A patch of valines, leucines and phenylalanines spread across several helices gives a binder plenty of oily surface to bury, but few directional bonds to fix its orientation. That was the problem posed by this site on an ATP synthase alpha subunit C-terminal domain-containing protein from Alphaproteobacteria, where such helices sit alongside loops and a few positive charges.

Target sequence: MKLELAQYREMAAFAQFGSDLDASTQKLLNRGSKLTELLKQKQFSPMTVAEQVISVFCGVRGYLDDIELKDIAQFESKIIEKCKSEKPEIIESISASGKLEEDTEKLLVEIINEFKKNLN

Starting nanobody: QVQLVETGGGLVQPGGSLKLSCAASGSISSFVLMGWYRQAPGKQRELVATMYPGVAMISEDSVKGRFTISRDNAKNTVYLQMNSLKPEDTAVYYCNAIRADRGFESYWGQGTQVTVSS

Predicted structure:
Amino acid sequence: MKLELAQYREMAAFAQFGSDLDASTQKLLNRGSKLTELLKQKQFSPMTVAEQVISVFCGVRGYLDDIELKDIAQFESKIIEKCKSEKPEIIESISASGKLEEDTEKLLVEIINEFKKNLN
Amino acid sequence: QVQLVETGGGLVQPGGSLKLSCAASGSISSFVLMGWYRQAPGKQRELVATMYPGVAMISEDSVKGRFTISRDNAKNTVYLQMNSLKPEDTAVYYCNAIRADRGFESYWGQGTQVTVSS
Repeated sequence: MKLELAQYREMAAFAQFGSDLDASTQKLLNRGSKLTELLKQKQFSPMTVAEQVISVFCGVRGYLDDIELKDIAQFESKIIEKCKSEKPEIIESISASGKLEEDTEKLLVEIINEFKKNLN
Repeated sequence: QVQLVETGGGLVQPGGSLKLSCAASGSISSFVLMGWYRQAPGKQRELVATMYPGVAMISEDSVKGRFTISRDNAKNTVYLQMNSLKPEDTAVYYCNAIRADRGFESYWGQGTQVTVSS
């Protein structure tokens, strides 16, 4: 799997020169801006490594690509809350193993997709 | 396998400074996050600061303006500069790193004790 964050930083440097970018490059810059916003902390909120993994997963895998910058913090918070209430095994698995196992990833994707379906 | 090695902890008087370092061993081309957590006696481990390449975030309001996180990308090393230290900063400080390319594996250091006491 590619690391979108490193690619974003390289492309952001090129964007400083004011050239028009193709659609693939613009998508990478858009995803990088969402990852940057995701890492900001607007309010004090303790965050475990499992919650960090969930948060970063959303950004790296493109689930934030269509979320407005102003809504990123709330989206992150609500996805984590939904994991805790409906599928606590997601957080338990990440905490116990220190990684996102394939079966746990599938559950997380289901949570994200369910949440996004109800956004209106 | 990645190992994280913290250095720089110790005993310091209130108002003093310490600089923590966390170096990743082995060849690692992409961490998506590197950062610092701390755990005071009887408390849960809490996020202090985190960083991805070129962007630093401080998550604790009580340390804003006093702590600065930075990264040397060539060495896969993250630093925590701690200034104006207070007794409430006393904790074990843990380095953590997350890789996107190995199922979002997280790695922890062994921790380094920071004690702020007169």

All structures and changes in binding described here were computed, and none was measured. Numbering runs sequentially along each chain, with no antibody scheme.

At the start, the binder's CDR1 loop lay against target Q52 and V56, and CDR2 against T36 and L39. CDR3 covered the target helix from V53 to V60 and hydrogen-bonded to the loop from G98 to L100. Each mutant was made from the best design so far.

G103→E, in CDR3, left predicted binding about the same. The glutamate kept glycine's backbone hydrogen bond with target L100 and added packing and a salt bridge with K99. The cost of pulling charges away from water may have offset their attraction. The starting design stayed.

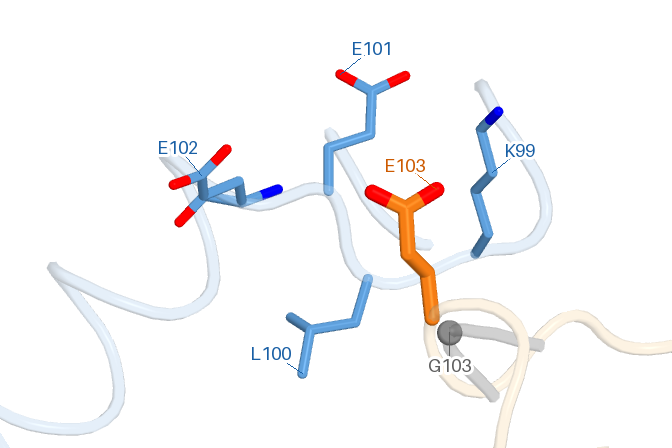
G103→E near target K99 and L100, with the old residue in gray, the new in orange and the target's in blue. Only one of the repeated predictions is pictured each time, with dashes for its possible hydrogen bonds; the description keeps to bonds found in a majority of the models.

Y52→N/F104→D/E105→L ranked lower and was dropped. Binder Y52 had rested on target L39, E105 on K99, and F104 among V53, V56, F57, V60 and L100. The mutant could not be placed reliably. A charged aspartate in such oily surroundings is a plausible culprit, though it was not tested alone.

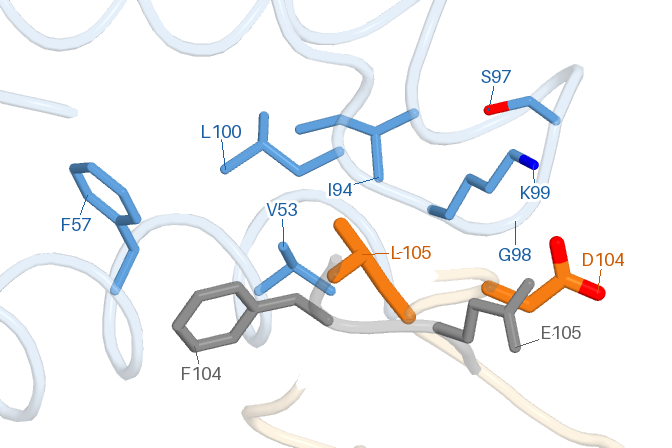
F104→D/E105→L laid onto the earlier pose, with target V53, F57, K99 and L100.

S106→Y, in CDR3, was a predicted gain and became the best design so far. Serine had only hydrogen-bonded to target G98. Tyrosine kept the bond between backbones, packed against target V49, I94 and G98, and hydrogen-bonded to the backbone of I94 and S95. A ring with a polar tip seems suited to this mix of oily side chains and available backbone. As the binder shifted, its F104 took over the bond to target L100 from G103 and traded contact with target V53 for R61.

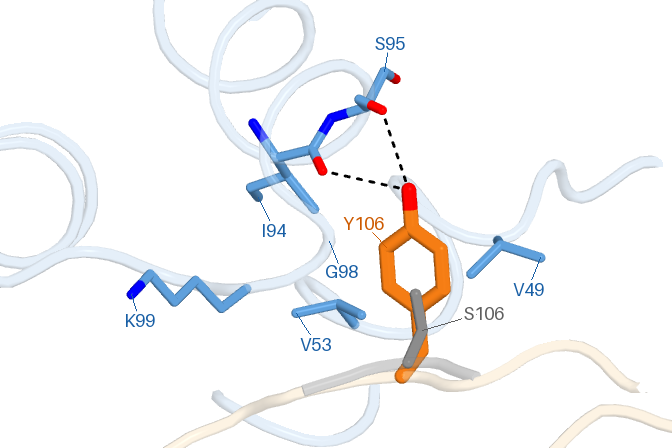
S106→Y with target V49, I94, S95 and G98.

Y52→F, in CDR2, was expected to hurt badly and was discarded. Tyrosine had leaned on target L39, and without its hydroxyl no dependable binding arrangement emerged. The position may need some polarity, although the contacts showed no hydrogen bond to the target that would explain this.

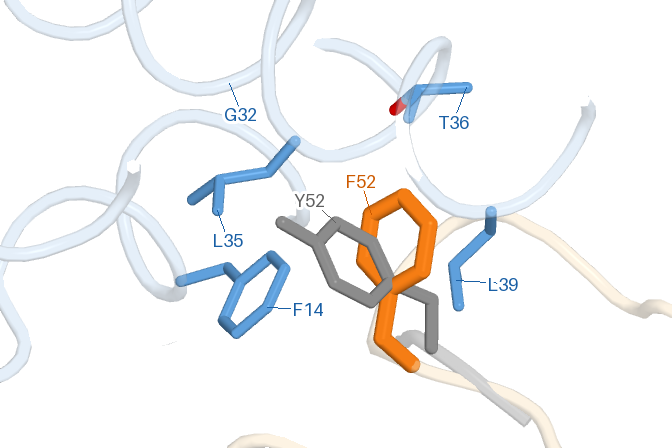
Y52→F laid onto the earlier pose, with target F14, T36 and L39.

V55→F was computed to be unfavorable and was not kept. This CDR2 valine had no consistent target contact by then, whereas phenylalanine reached target L3, T36 and L39 in a shifted pose. The added packing does not explain the loss, and it shows how counting contacts can mislead.

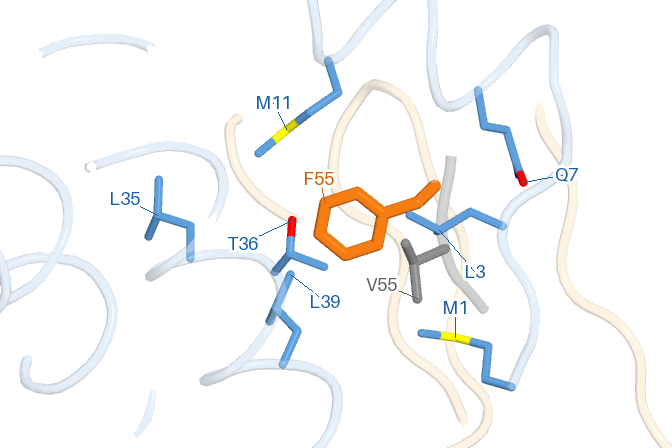
V55→F with target L3, T36 and L39.

Next door, G54→P ranked far lower, so glycine stayed. It had only grazed target E10, and the mutant's placement was uncertain. Proline restricts a backbone that glycine leaves flexible, but the contacts do not reveal what went amiss in this version of the loop.

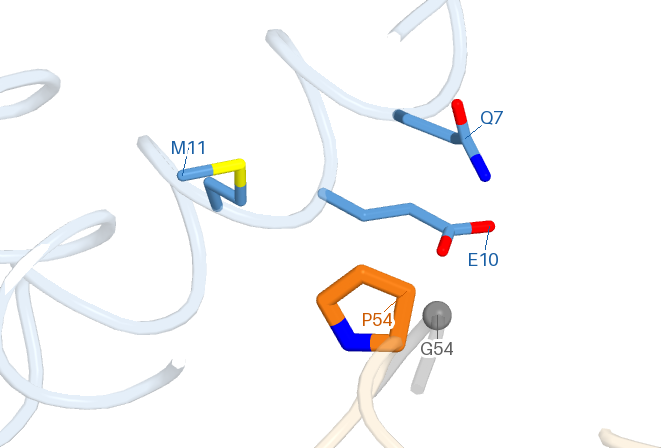
G54→P laid onto the earlier pose, with target Q7, E10 and M11.

F104→Y/E105→R/Y106→S brought a large predicted loss and was rejected. No reliable complex emerged. The mutations added a hydroxyl to the ring lying against target V56, F57 and V60, put a positive charge beside target K99, and removed the tyrosine that reached V49 and I94. Any of these could have contributed.

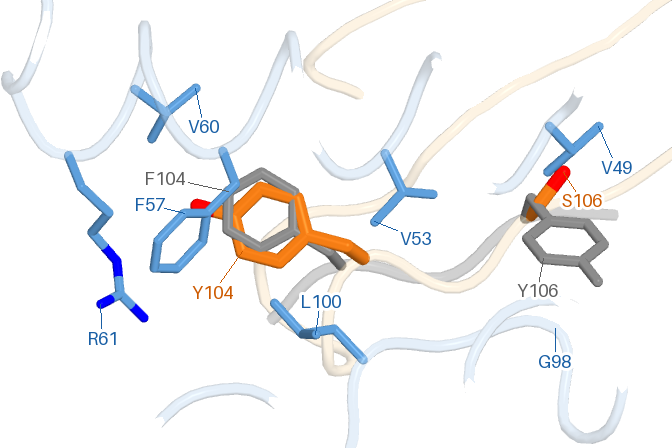
F104→Y/Y106→S with target V49, F57, V60 and G98.

F31→L, in CDR1, was computed to be strongly unfavorable and was set aside. Phenylalanine had merely brushed target F17, yet with leucine the binder had no well-defined position. So faint a contact cannot account for the size of the effect.

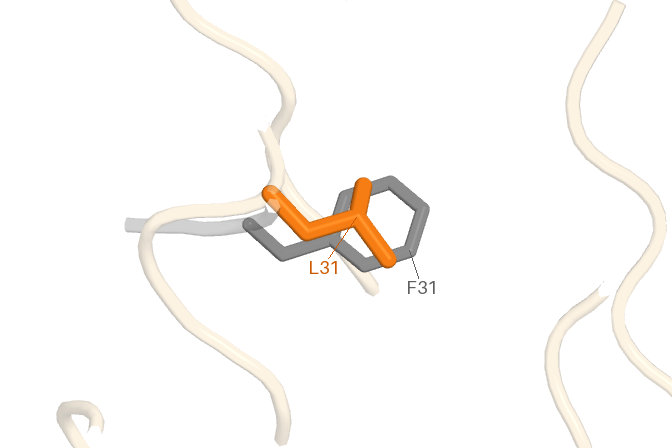
F31→L laid onto the earlier pose, with no target residue near enough to draw.

F104→Y/E105→Q/Y106→S ranked far lower and was dropped. It gave no trustworthy pose, even with neutral glutamine at the position facing target K99. Charge repulsion alone was therefore unlikely to explain the earlier arginine mutant. Both mutants altered the hydrophobic ring at 104 and gave up the binder's E105 and Y106.

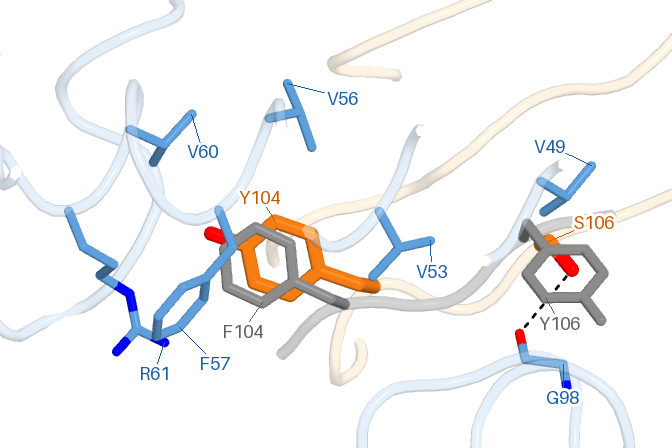
F104→Y/Y106→S with target V49, V56, F57 and V60.

L33→A/I98→P/F104→V was expected to hurt greatly and went no further. Binder L33 had touched target Q52 and V56, I98 had touched Q52 and V53, and F104 had covered the patch around F57. The mutant lacked a credible placement, perhaps because the smaller side chains together left too little to cover that helix.

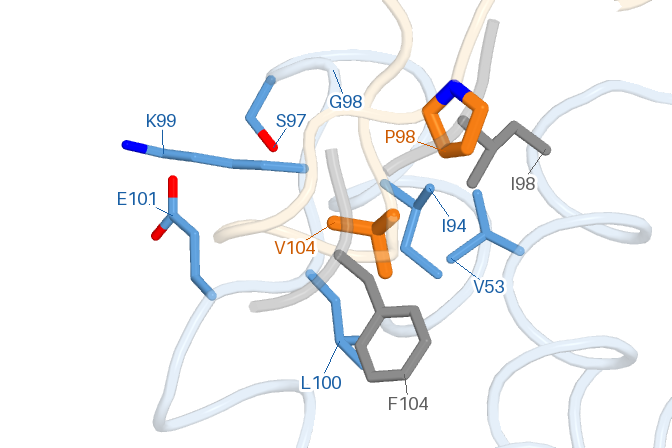
I98→P/F104→V laid onto the earlier pose, with target V53, I94 and L100.

Y52→H ranked higher and joined Y106 in the best design so far. Histidine kept the contact with target L39 and added L5, while a shift in pose brought binder Y106 against target V53. Set beside the phenylalanine result, this suggests that position 52 prefers a ring bearing a polar group.

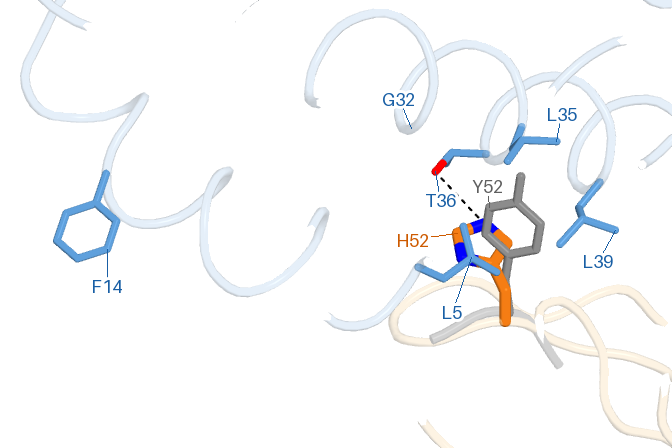
Y52→H with target L5, T36 and L39.

G54→P/V55→F/G103→N was expected to help, and all three mutations were carried forward. Position 54 had no lasting target contact before or after, and 55 exchanged packing on target T36 and L39 for a glancing touch of Y8. In the shifted pose, binder N103 took the backbone bond with target L100 from F104, which regained target V53. P54 and F55 had each ranked lower alone, before H52 arrived, so their effects may depend on their neighbors. No single mutation can take the credit.

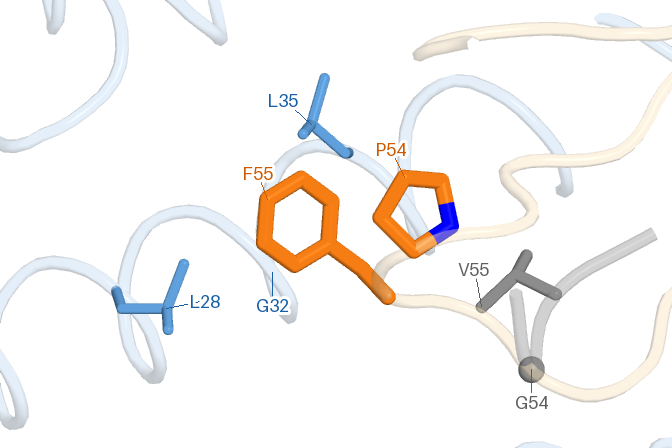
G54→P/V55→F with target L28, G32 and L35, the old binder laid onto the new pose.

L33→Q, in CDR1, was a predicted loss, and leucine stayed. Glutamine still touched target V56 and replaced packing on Q52 with a hydrogen bond. That bond may not have repaid the cost of burying a polar amide.

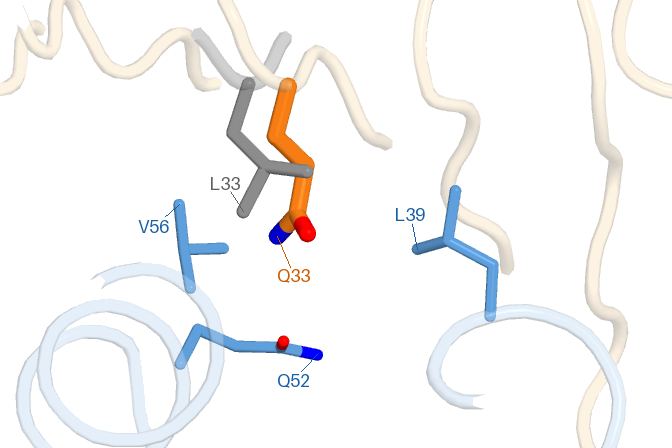
L33→Q with target L39, Q52 and V56.

F31→L/H52→F/I98→L was computed to be highly unfavorable and was discarded. Binder H52 had rested on target L39 and I98 on Q52 and V53, while F31 had no regular partner. The mutant could not be positioned with confidence. L31 and F52 had each ranked far lower alone, so this says little about L98.

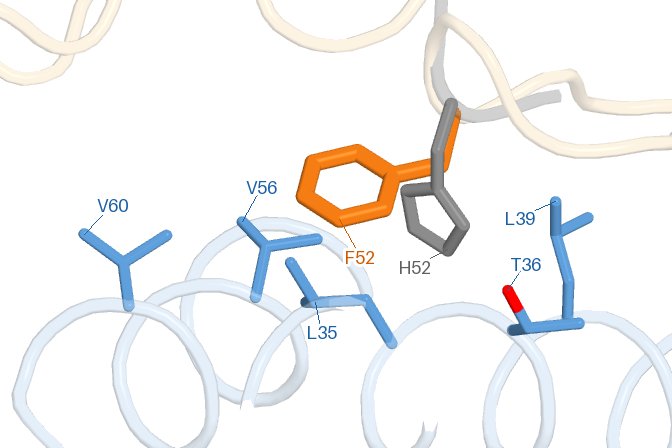
H52→F laid onto the earlier pose, with target L35, T36 and L39.

S30→N/H52→F/D101→R ranked far lower and was not kept. Of the replaced residues, only H52 had a steady contact, with target L39, and the new complex was poorly defined. The result fits a need for polarity at 52 without isolating it.

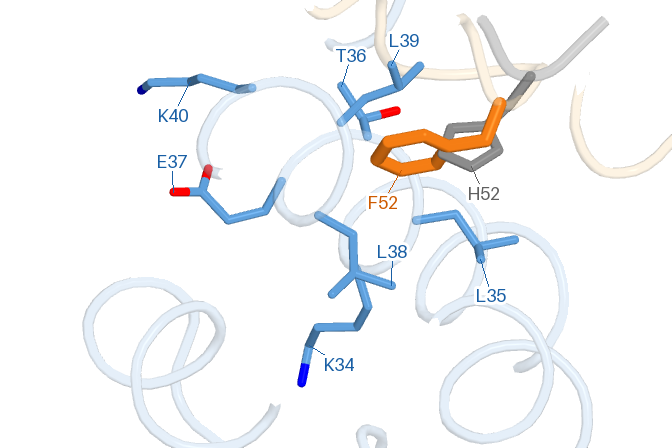
H52→F laid onto the earlier pose, with target T36, L39 and K40.

F55→Y made little predicted difference, so phenylalanine remained. The pose moved and the faint touch on target Y8 disappeared, leaving the new hydroxyl with no consistent partner on the target.

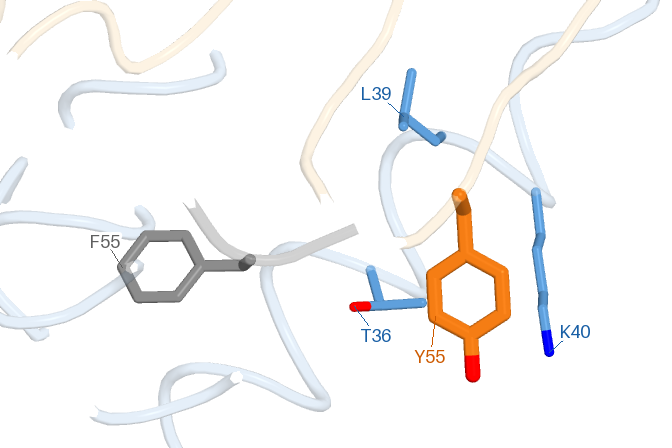
F55→Y with target T36, L39 and K40, the old binder laid onto the new pose.

S30→N/M57→I/A100→L was computed to be favorable and was adopted. Binder I57 packed against target L39 and K40, where methionine had made no stable contact. At binder position 100, alanine had touched only target V60, and leucine also reached F17 and V56. Position 30 stayed unengaged. The pose shifted, bringing framework E46 and L47 against target P46 and M47 and parting binder V32 from target V56. Fuller hydrophobic packing is a likely explanation, though the mutations were not tested separately.

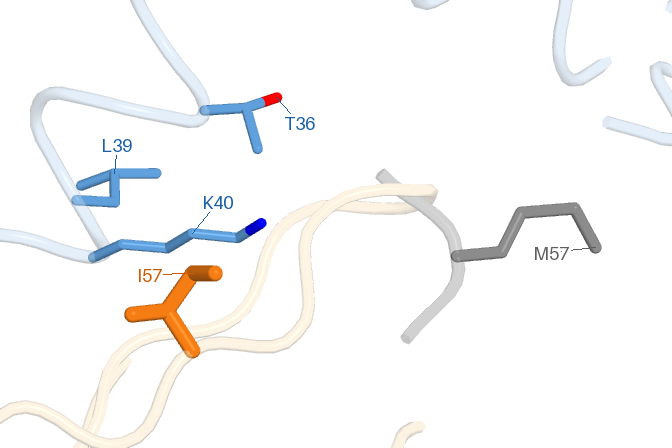
M57→I with target T36, L39 and K40, the old binder laid onto the new pose.

That mutant was the best overall. Carrying S30→N/Y52→H/G54→P/V55→F/M57→I/A100→L/G103→N/S106→Y, it ranked far higher than the start and had a confidently predicted interface.

Final sequence: QVQLVETGGGLVQPGGSLKLSCAASGSISNFVLMGWYRQAPGKQRELVATMHPPFAIISEDSVKGRFTISRDNAKNTVYLQMNSLKPEDTAVYYCNAIRLDRNFEYYWGQGTQVTVSS

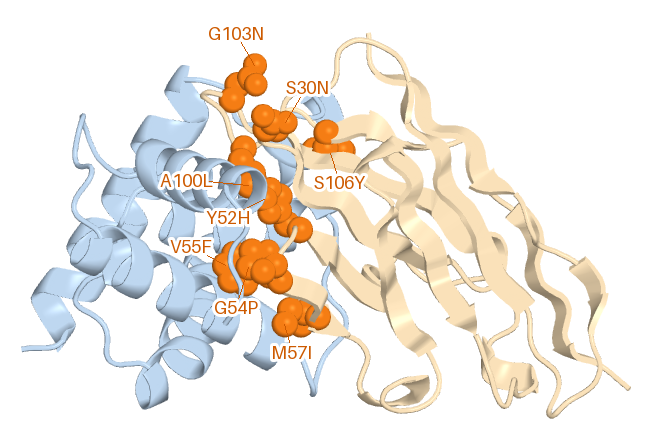
The final complex, with the target in pale blue, the binder in pale orange and side chains that differ from the start as orange spheres.

For this target, the predictions favor a CDR3 that combines hydrophobic packing with backbone hydrogen bonds. The binder's I98, L100 and F104 supply bulky nonpolar side chains for the target helix from V53 to V60. Its N103 and Y106 pair with the backbone of target L100 and G98, and the tyrosine also reaches V49, I94 and S95. In CDR2, the favored design has a polar ring at 52, preferably histidine, with nonpolar P54, F55 and I57 against target M11, F14, T36 and L39. Framework Y37, E46, L47 and W108 extend the interface along target P46 to V49.

The predictions also favor keeping the binder's aromatic F31 and aliphatic L33. They argue against phenylalanine at 52 and, on the evidence of combined mutations only, against making 104 smaller or more polar. An extra salt bridge, hydrogen bond or packing contact did not by itself ensure a predicted gain, and mutations at 54 and 55 are best judged with the rest of the design in place.